# Substitutions in a minibinder against FliW

The binder covers a largely hydrophobic patch of strands and loops on the flagellar assembly factor FliW from Verrucomicrobiota, bordered by a short helix bearing two glutamates. All structures and binding outcomes here are computed predictions, not measurements.

Target sequence: MKTAELNELTPLTIKTENVIHLPGGLLGFERIKKYILLSTPEEAPFLWLQMLDDPNLAFLVVSPCAVAADYQPEISDEDTDYLGLQSPKDALVFNIVTLHPDGHATVNLKGPIVLNRFTLIGKQLVPKNVADYSLSYPLPAAN

Starting binder, 77 residues: QLFGYLYPNNIFYFGDGKEFSIPRKEFIEILRELRKIAKEKNPDGRLTEEEVREYVKKNGYPDPLFVILSLFLFFFQ

In silico complex, binder last:
Amino acid sequence: MKTAELNELTPLTIKTENVIHLPGGLLGFERIKKYILLSTPEEAPFLWLQMLDDPNLAFLVVSPCAVAADYQPEISDEDTDYLGLQSPKDALVFNIVTLHPDGHATVNLKGPIVLNRFTLIGKQLVPKNVADYSLSYPLPAAN
Amino acid sequence: QLFGYLYPNNIFYFGDGKEFSIPRKEFIEILRELRKIAKEKNPDGRLTEEEVREYVKKNGYPDPLFVILSLFLFFFQ
Repeated sequence: MKTAELNELTPLTIKTENVIHLPGGLLGFERIKKYILLSTPEEAPFLWLQMLDDPNLAFLVVSPCAVAADYQPEISDEDTDYLGLQSPKDALVFNIVTLHPDGHATVNLKGPIVLNRFTLIGKQLVPKNVADYSLSYPLPAAN
Repeated sequence: QLFGYLYPNNIFYFGDGKEFSIPRKEFIEILRELRKIAKEKNPDGRLTEEEVREYVKKNGYPDPLFVILSLFLFFFQ
């Protein structure tokens, strides 16, 4: 079973300050190109994607397999070539979580961050099938 | 004011004119403690919302901590 390595980082794979490069940045923060992924077992399946430059903010992210098992973003040929992806197994996918003022949380399924797991170069991209997905996919309440 | 964030070692939450921060290390320790309480006290080893609210109130934490804890504790419980 290789699903964990395809869809998210396990605690054992997130243990160093590996620098993630987003040459296009993130929406609204395009100037910030270098990030680090922070994880602890206590925070699983959530991770922090932290800027390595001023203002040093971090985004809360999650692997979509933990929240939307049927999420299958179709990556364009252009983005696949850009990221150097030769197989679906080469990609790691993360989605940004927003915690709203009323306490509910949503996940941006329209703008996944896709990372080449070997080069650590990634892009926040728009899947070909973006029309199938929500910008504000609700995280279900536990209990 | 749509998200929580980390800077550099503190979790910040902004919403509805309220601001809250907690050191990330302390937040992680609270998660660990609450999960331990659940395993010790509850037959299924699971927390309830009432138990988390009681913890937040009893220890003098502000209400936004409950919101953030709920995300981490209940989504995958």

Each design changes the current lead, the best binder so far, and is compared with it. Every substitution is in the binder.

## Tyr7 to Phe and Leu71 to Phe

Could Tyr7 to Phe with Leu71 to Phe boost affinity for FliW?

No, predicted binding falls. Tyr7, in the first strand, rests on target Pro55, Asn56 and Leu57; Phe only grazes the latter two. In the third helix, Phe71 reaches beyond target Phe46 to Leu60, Leu99, Ala105 and Leu139, but binder Val67 loses contacts, perhaps through crowding.

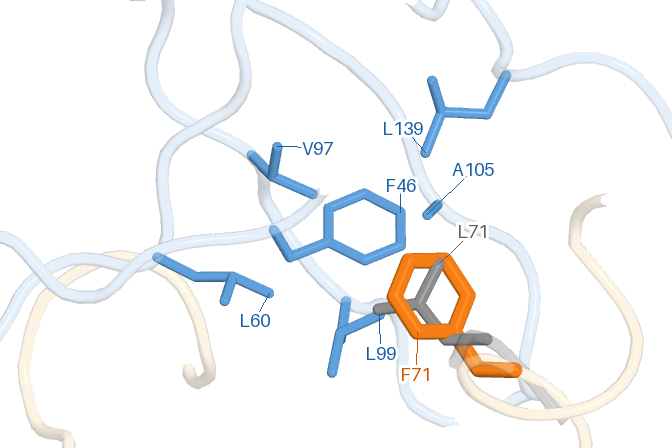
Leu71 to Phe near target Phe46, Leu99 and Leu139, with the old side chain gray, the new orange and target residues blue. In every panel, a dashed line is a polar contact in that particular model; a bond that most other predictions lack is treated as absent in the text.

## Phe74 to Met and Phe75 to Trp

Would Phe74 to Met with Phe75 to Trp make binding worse or better?

Worse, by prediction. Both third-helix residues keep their partners, Met74 adding target Ala141 and Trp75 adding Pro45. Yet the binder shifts and its Phe3 leaves target Thr98, so local gains may cost fit elsewhere.

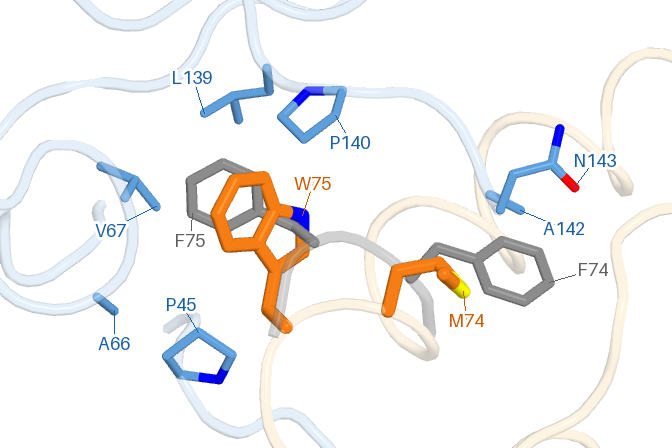
Phe74 to Met and Phe75 to Trp, overlaid near target Pro45, Leu139 and Ala142.

## Arg24 to Tyr and Phe27 to Ile

How does the variant with Arg24 to Tyr and Phe27 to Ile compare with the current lead?

It is predicted to bind far more weakly, with no reliable placement. In the first helix, Arg24 forms a salt bridge with target Glu43, which Phe27 only brushes. Tyrosine cannot supply that positive charge.

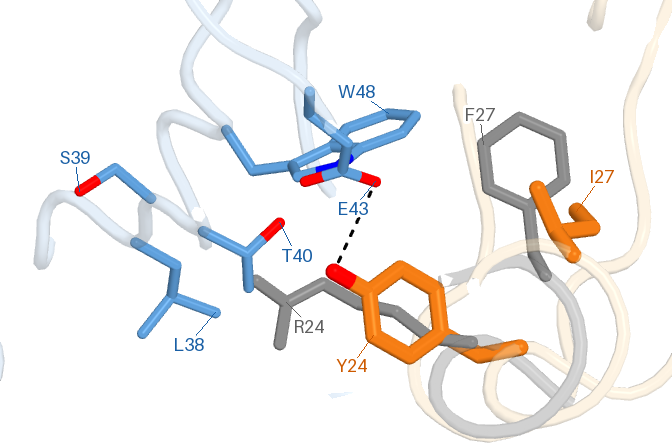
Arg24 to Tyr and Phe27 to Ile near target Glu43 and Trp48.

## Phe3 to Tyr and Leu6 to Ile

Are Phe3 to Tyr and Leu6 to Ile likely to make the binder stickier?

No, it is likely less sticky. The binder shifts, and loop residue 3 trades target Thr98 and a backbone hydrogen bond with Leu99 for Leu27. In the first strand, Ile6 keeps its backbone bond to target Ala58 but exchanges Trp48 for Phe59, suggesting that shape matters alongside hydrophobicity.

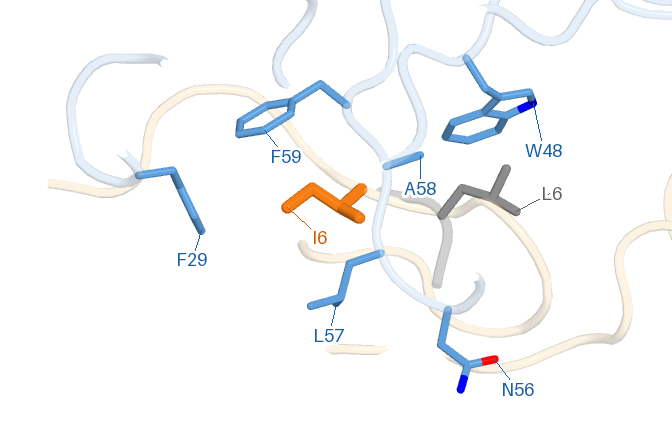
Leu6 to Ile, overlaid near target Trp48, Ala58 and Phe59.

## Ile11 to Val and Arg35 to Met

Is it true that Ile11 to Val with Arg35 to Met would impair recognition of FliW?

True: predicted recognition is severely impaired, and the complex becomes uncertain. Valine shortens a second-strand side chain lying against target Trp48. Methionine cannot reproduce the hydrogen bond from first-helix Arg35 to the backbone of target Glu42. Either loss could matter.

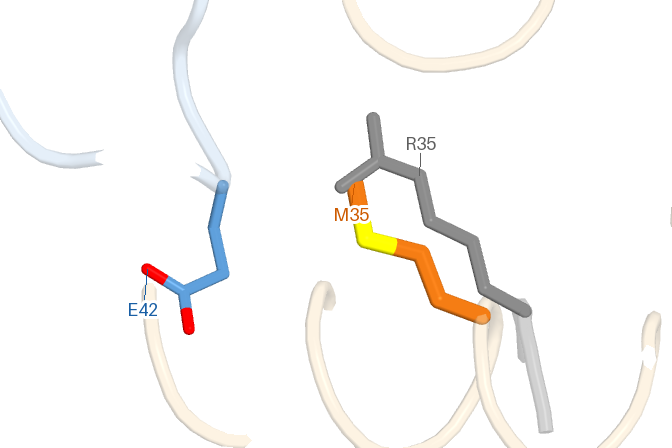
Arg35 to Met beside target Glu42.

## Gly4 to Asn and Leu71 to Tyr

Could Gly4 to Asn with Leu71 to Tyr strengthen binding?

No, it likely weakens. Loop residue 4 makes only glancing contact either way. Tyr71 hydrogen-bonds to the backbone of target Ala105 and meets Leu99, His104 and Leu139, but leaves Phe46. As with Phe71, binder Val67 loses target Leu99, so a ring may be too bulky here.

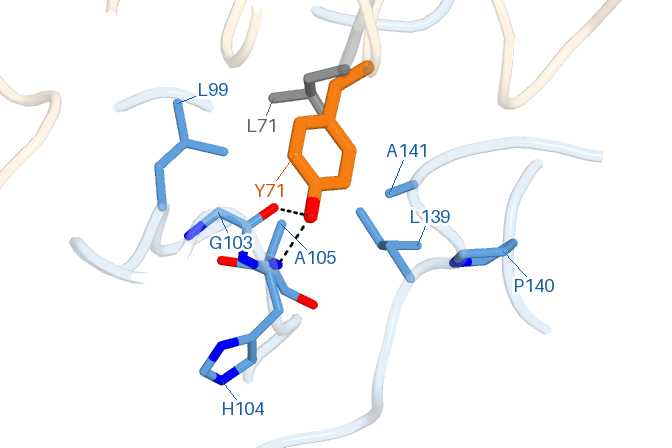
Leu71 to Tyr near target Leu99, His104 and Ala105.

## Leu31 to Arg and Ile68 to Gln

Would Leu31 to Arg with Ile68 to Gln help or hurt binding?

Predicted binding is much worse, with no dependable arrangement. First-helix Leu31 lies against target Glu42, and third-helix Ile68 skims target Leu99. Although arginine complements glutamate, two polar replacements may disturb the binder's own packing.

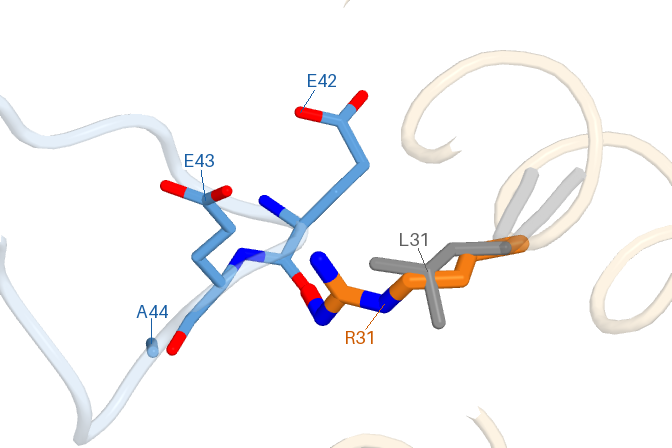
Leu31 to Arg near target Glu42 and Glu43.

## Arg24 to Met and Leu31 to Trp

How does the binder fare with Arg24 to Met and Leu31 to Trp?

It is expected to bind far more weakly than the current lead, and cannot be placed with confidence. Methionine forfeits the salt bridge to target Glu43, while tryptophan may be too large beside target Glu42.

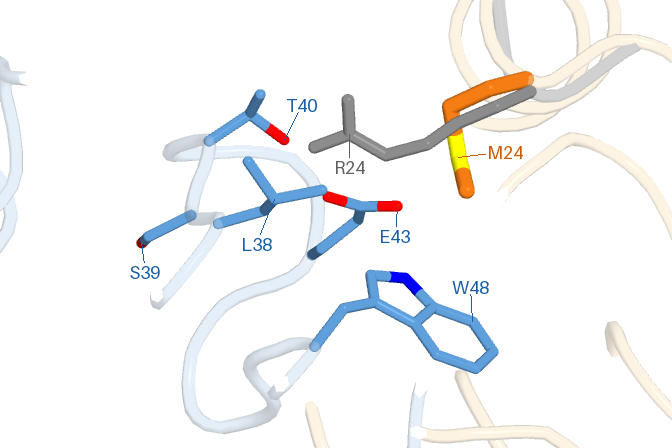
Arg24 to Met, overlaid near target Glu43 and Trp48.

## Gly15 to Ala and Ser70 to Asn

Are Gly15 to Ala and Ser70 to Asn likely to make the binder stickier?

Yes, it is likely stickier, and this design becomes the current lead. Direct contacts do not explain why: second-strand residue 15 still only grazes target Pro101, and third-helix residue 70 has no stable partner. Elsewhere, binder Leu2 gains target Phe59 and binder Phe3 gains Pro101, while binder Phe76 loses contacts.

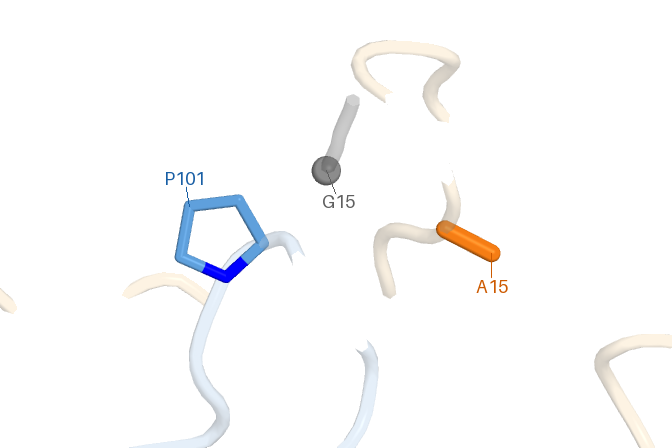
Gly15 to Ala, overlaid beside target Pro101.

## Phe3 to Ala and Ala15 to Pro

Is it true that Phe3 to Ala with Ala15 to Pro would impair recognition?

True, and the predicted loss is large. Alanine gives up Phe3's contacts with target Leu99 and Pro101. Pro15 meets target His100 and Pro101, but proline suits strands poorly. The binder moves, and its Ile11 and Arg24 leave target Trp48.

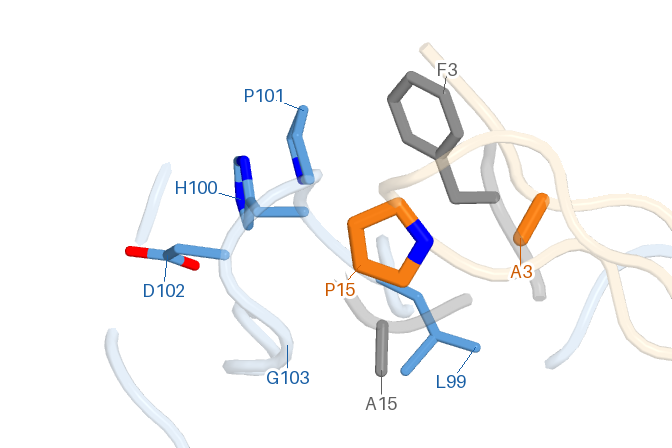
Phe3 to Ala and Ala15 to Pro near target Leu99, His100 and Pro101.

## Leu31 to Tyr and Phe75 to Val

Could Leu31 to Tyr with Phe75 to Val raise affinity?

No, predicted affinity drops, and the binder shifts. Tyr31 turns a faint contact with target Glu42 into packing and a hydrogen bond to its backbone. Val75 keeps target Pro45 and Phe46 but loses target Val67, Leu139 and Pro140, apparently too small to span this hydrophobic patch.

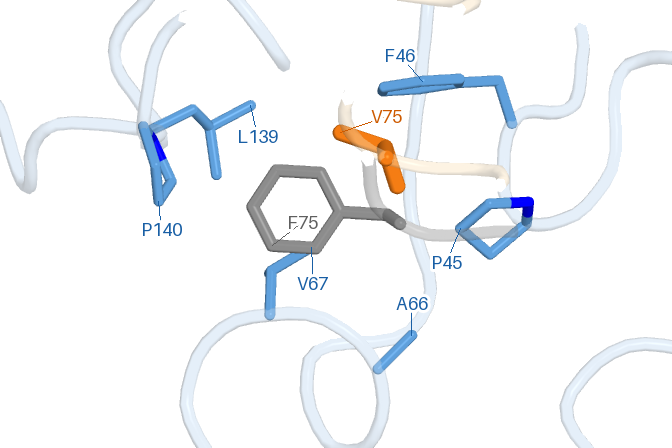
Phe75 to Val near target Phe46, Val67 and Leu139.

## Arg24 to Lys and Phe72 to Trp

Would Arg24 to Lys with Phe72 to Trp leave binding worse or better?

Far worse, by prediction, with no trustworthy complex. Lysine keeps the charge but lacks arginine's flat tip, which may suit target Glu43 and Trp48. Alternatively, tryptophan may overfill the space where third-helix Phe72 meets target Glu43, Phe46 and Leu60.

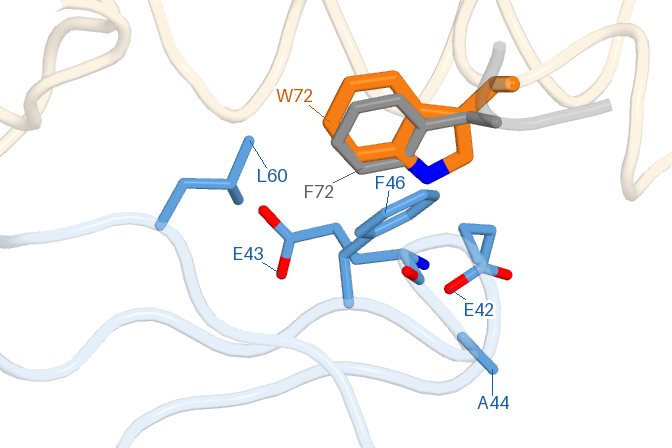
Phe72 to Trp near target Glu43, Phe46 and Leu60.

## Gly4 to Ala and Leu71 to Glu

How does the design with Gly4 to Ala and Leu71 to Glu compare with the current lead?

Its predicted binding is much weaker. Residue 4 remains marginal to the interface. Glu71 keeps target Ala105 but loses Phe46 and Leu139, and a charge in this nonpolar setting is probably costly.

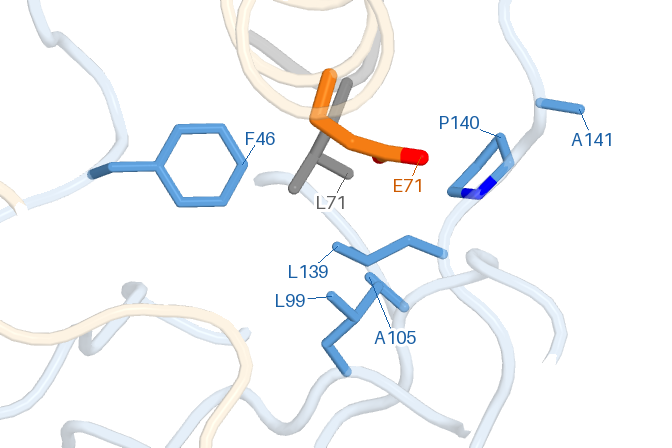
Leu71 to Glu near target Phe46, Ala105 and Leu139.

## Tyr7 to Ser and Lys25 to Tyr

Are Tyr7 to Ser and Lys25 to Tyr likely to make the binder stickier?

No, it is likely far less sticky. First-helix residue 25 has no lasting target contact either way. Serine seems too small to replace Tyr7 across target Pro55, Asn56 and Leu57. The binder shifts, breaking its Leu6 backbone bond to target Ala58.

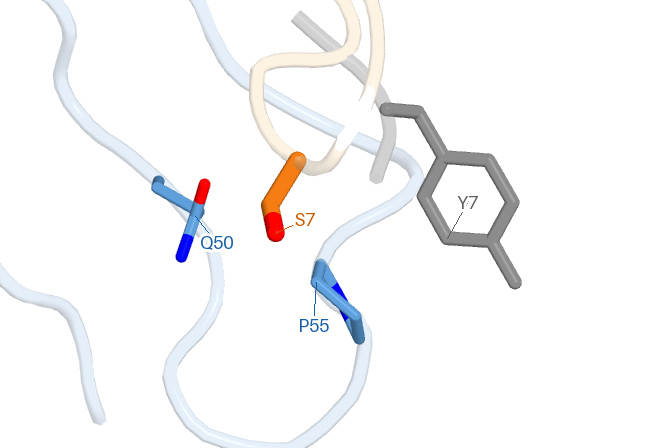
Tyr7 to Ser, overlaid near target Gln50 and Pro55.

## Leu6 to Lys and Phe72 to Arg

Is it true that Leu6 to Lys with Phe72 to Arg would impair recognition?

True, predicted recognition suffers. Lys6 abandons target Trp48 and Ala58, while Arg72 retains none of Phe72's partners, even the acidic target Glu43. The binder repositions, plausibly because both sites suit nonpolar side chains.

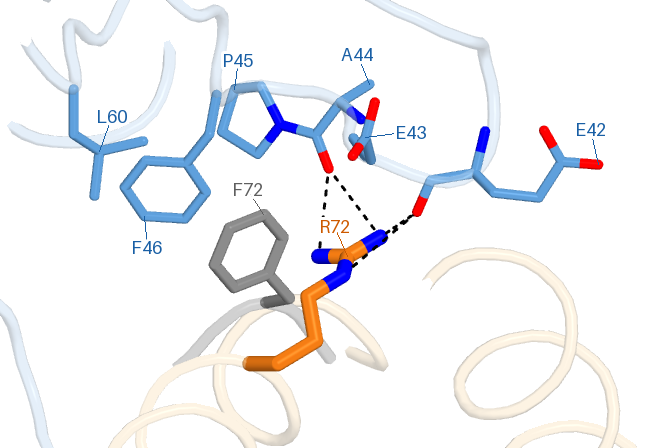
Phe72 to Arg near target Glu43, Phe46 and Leu60.

## Pro8 to Gln and Arg32 to Leu

Could Pro8 to Gln with Arg32 to Leu boost affinity?

Yes, predicted binding improves, and this design becomes the current lead. Loop residue 8 loses a faint contact with target Gln50. First-helix Leu32 still rests on target Glu42 without arginine's salt bridge, which therefore appears dispensable. The contacts explain no gain, and neither substitution can be credited alone.

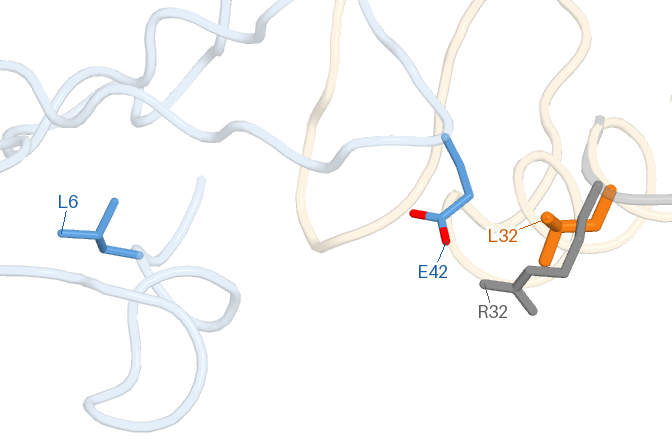
Arg32 to Leu near target Glu42.

## Leu6 to Tyr and Asn10 to Tyr

Would Leu6 to Tyr with Asn10 to Tyr make binding worse or better?

It is predicted to be far worse, with no credible placement. Second-strand Asn10 has no regular target partner. Tyrosine may not fit where Leu6 nestles against target Trp48 and Ala58.

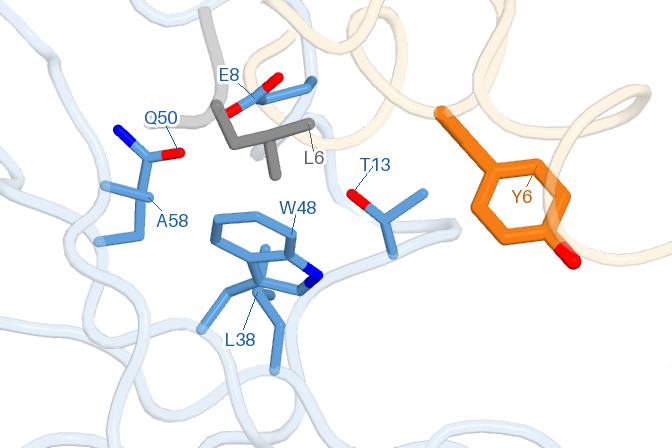
Leu6 to Tyr, overlaid near target Trp48 and Ala58.

## What FliW wants from a binder

The best design carries Pro8 to Gln, Gly15 to Ala, Arg32 to Leu and Ser70 to Asn. It is predicted to bind far better than the starting binder, with a confidently modelled interface.

Final sequence: QLFGYLYQNNIFYFADGKEFSIPRKEFIEILLELRKIAKEKNPDGRLTEEEVREYVKKNGYPDPLFVILNLFLFFFQ

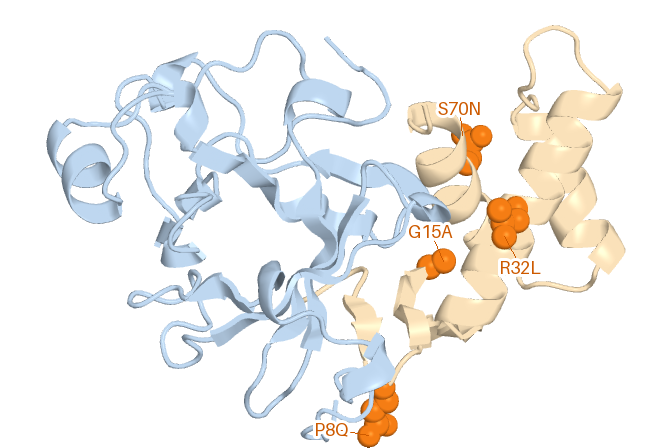
The final complex, with FliW pale blue, the binder pale orange and side chains that differ from the start as orange spheres.

Because substitutions come in pairs, preferences at single positions are inferences. The predictions favor a strand that hydrogen-bonds to the backbone of target Ala58, with binder Leu6 and Ile11 on target Trp48, Tyr7 on target Leu57, and the preceding loop's Phe3 on target Pro101.

They also favor closely fitted hydrophobic residues in the third helix: leucine at 71 and phenylalanine at 72 and 75, surrounding target Phe46 and reaching target Leu60 and Leu139. At the acidic edge, they favor keeping binder Arg24 against target Glu43, and Leu31 and Arg35 near target Glu42, while position 32 tolerates leucine.

The predictions argue against charges or larger rings at binder positions 6, 71 and 72, and against shrinking the aromatics at 3, 7 and 75. Extra contacts alone do not ensure better predicted binding; both gains come from substitutions at the margins that leave the central side chains intact.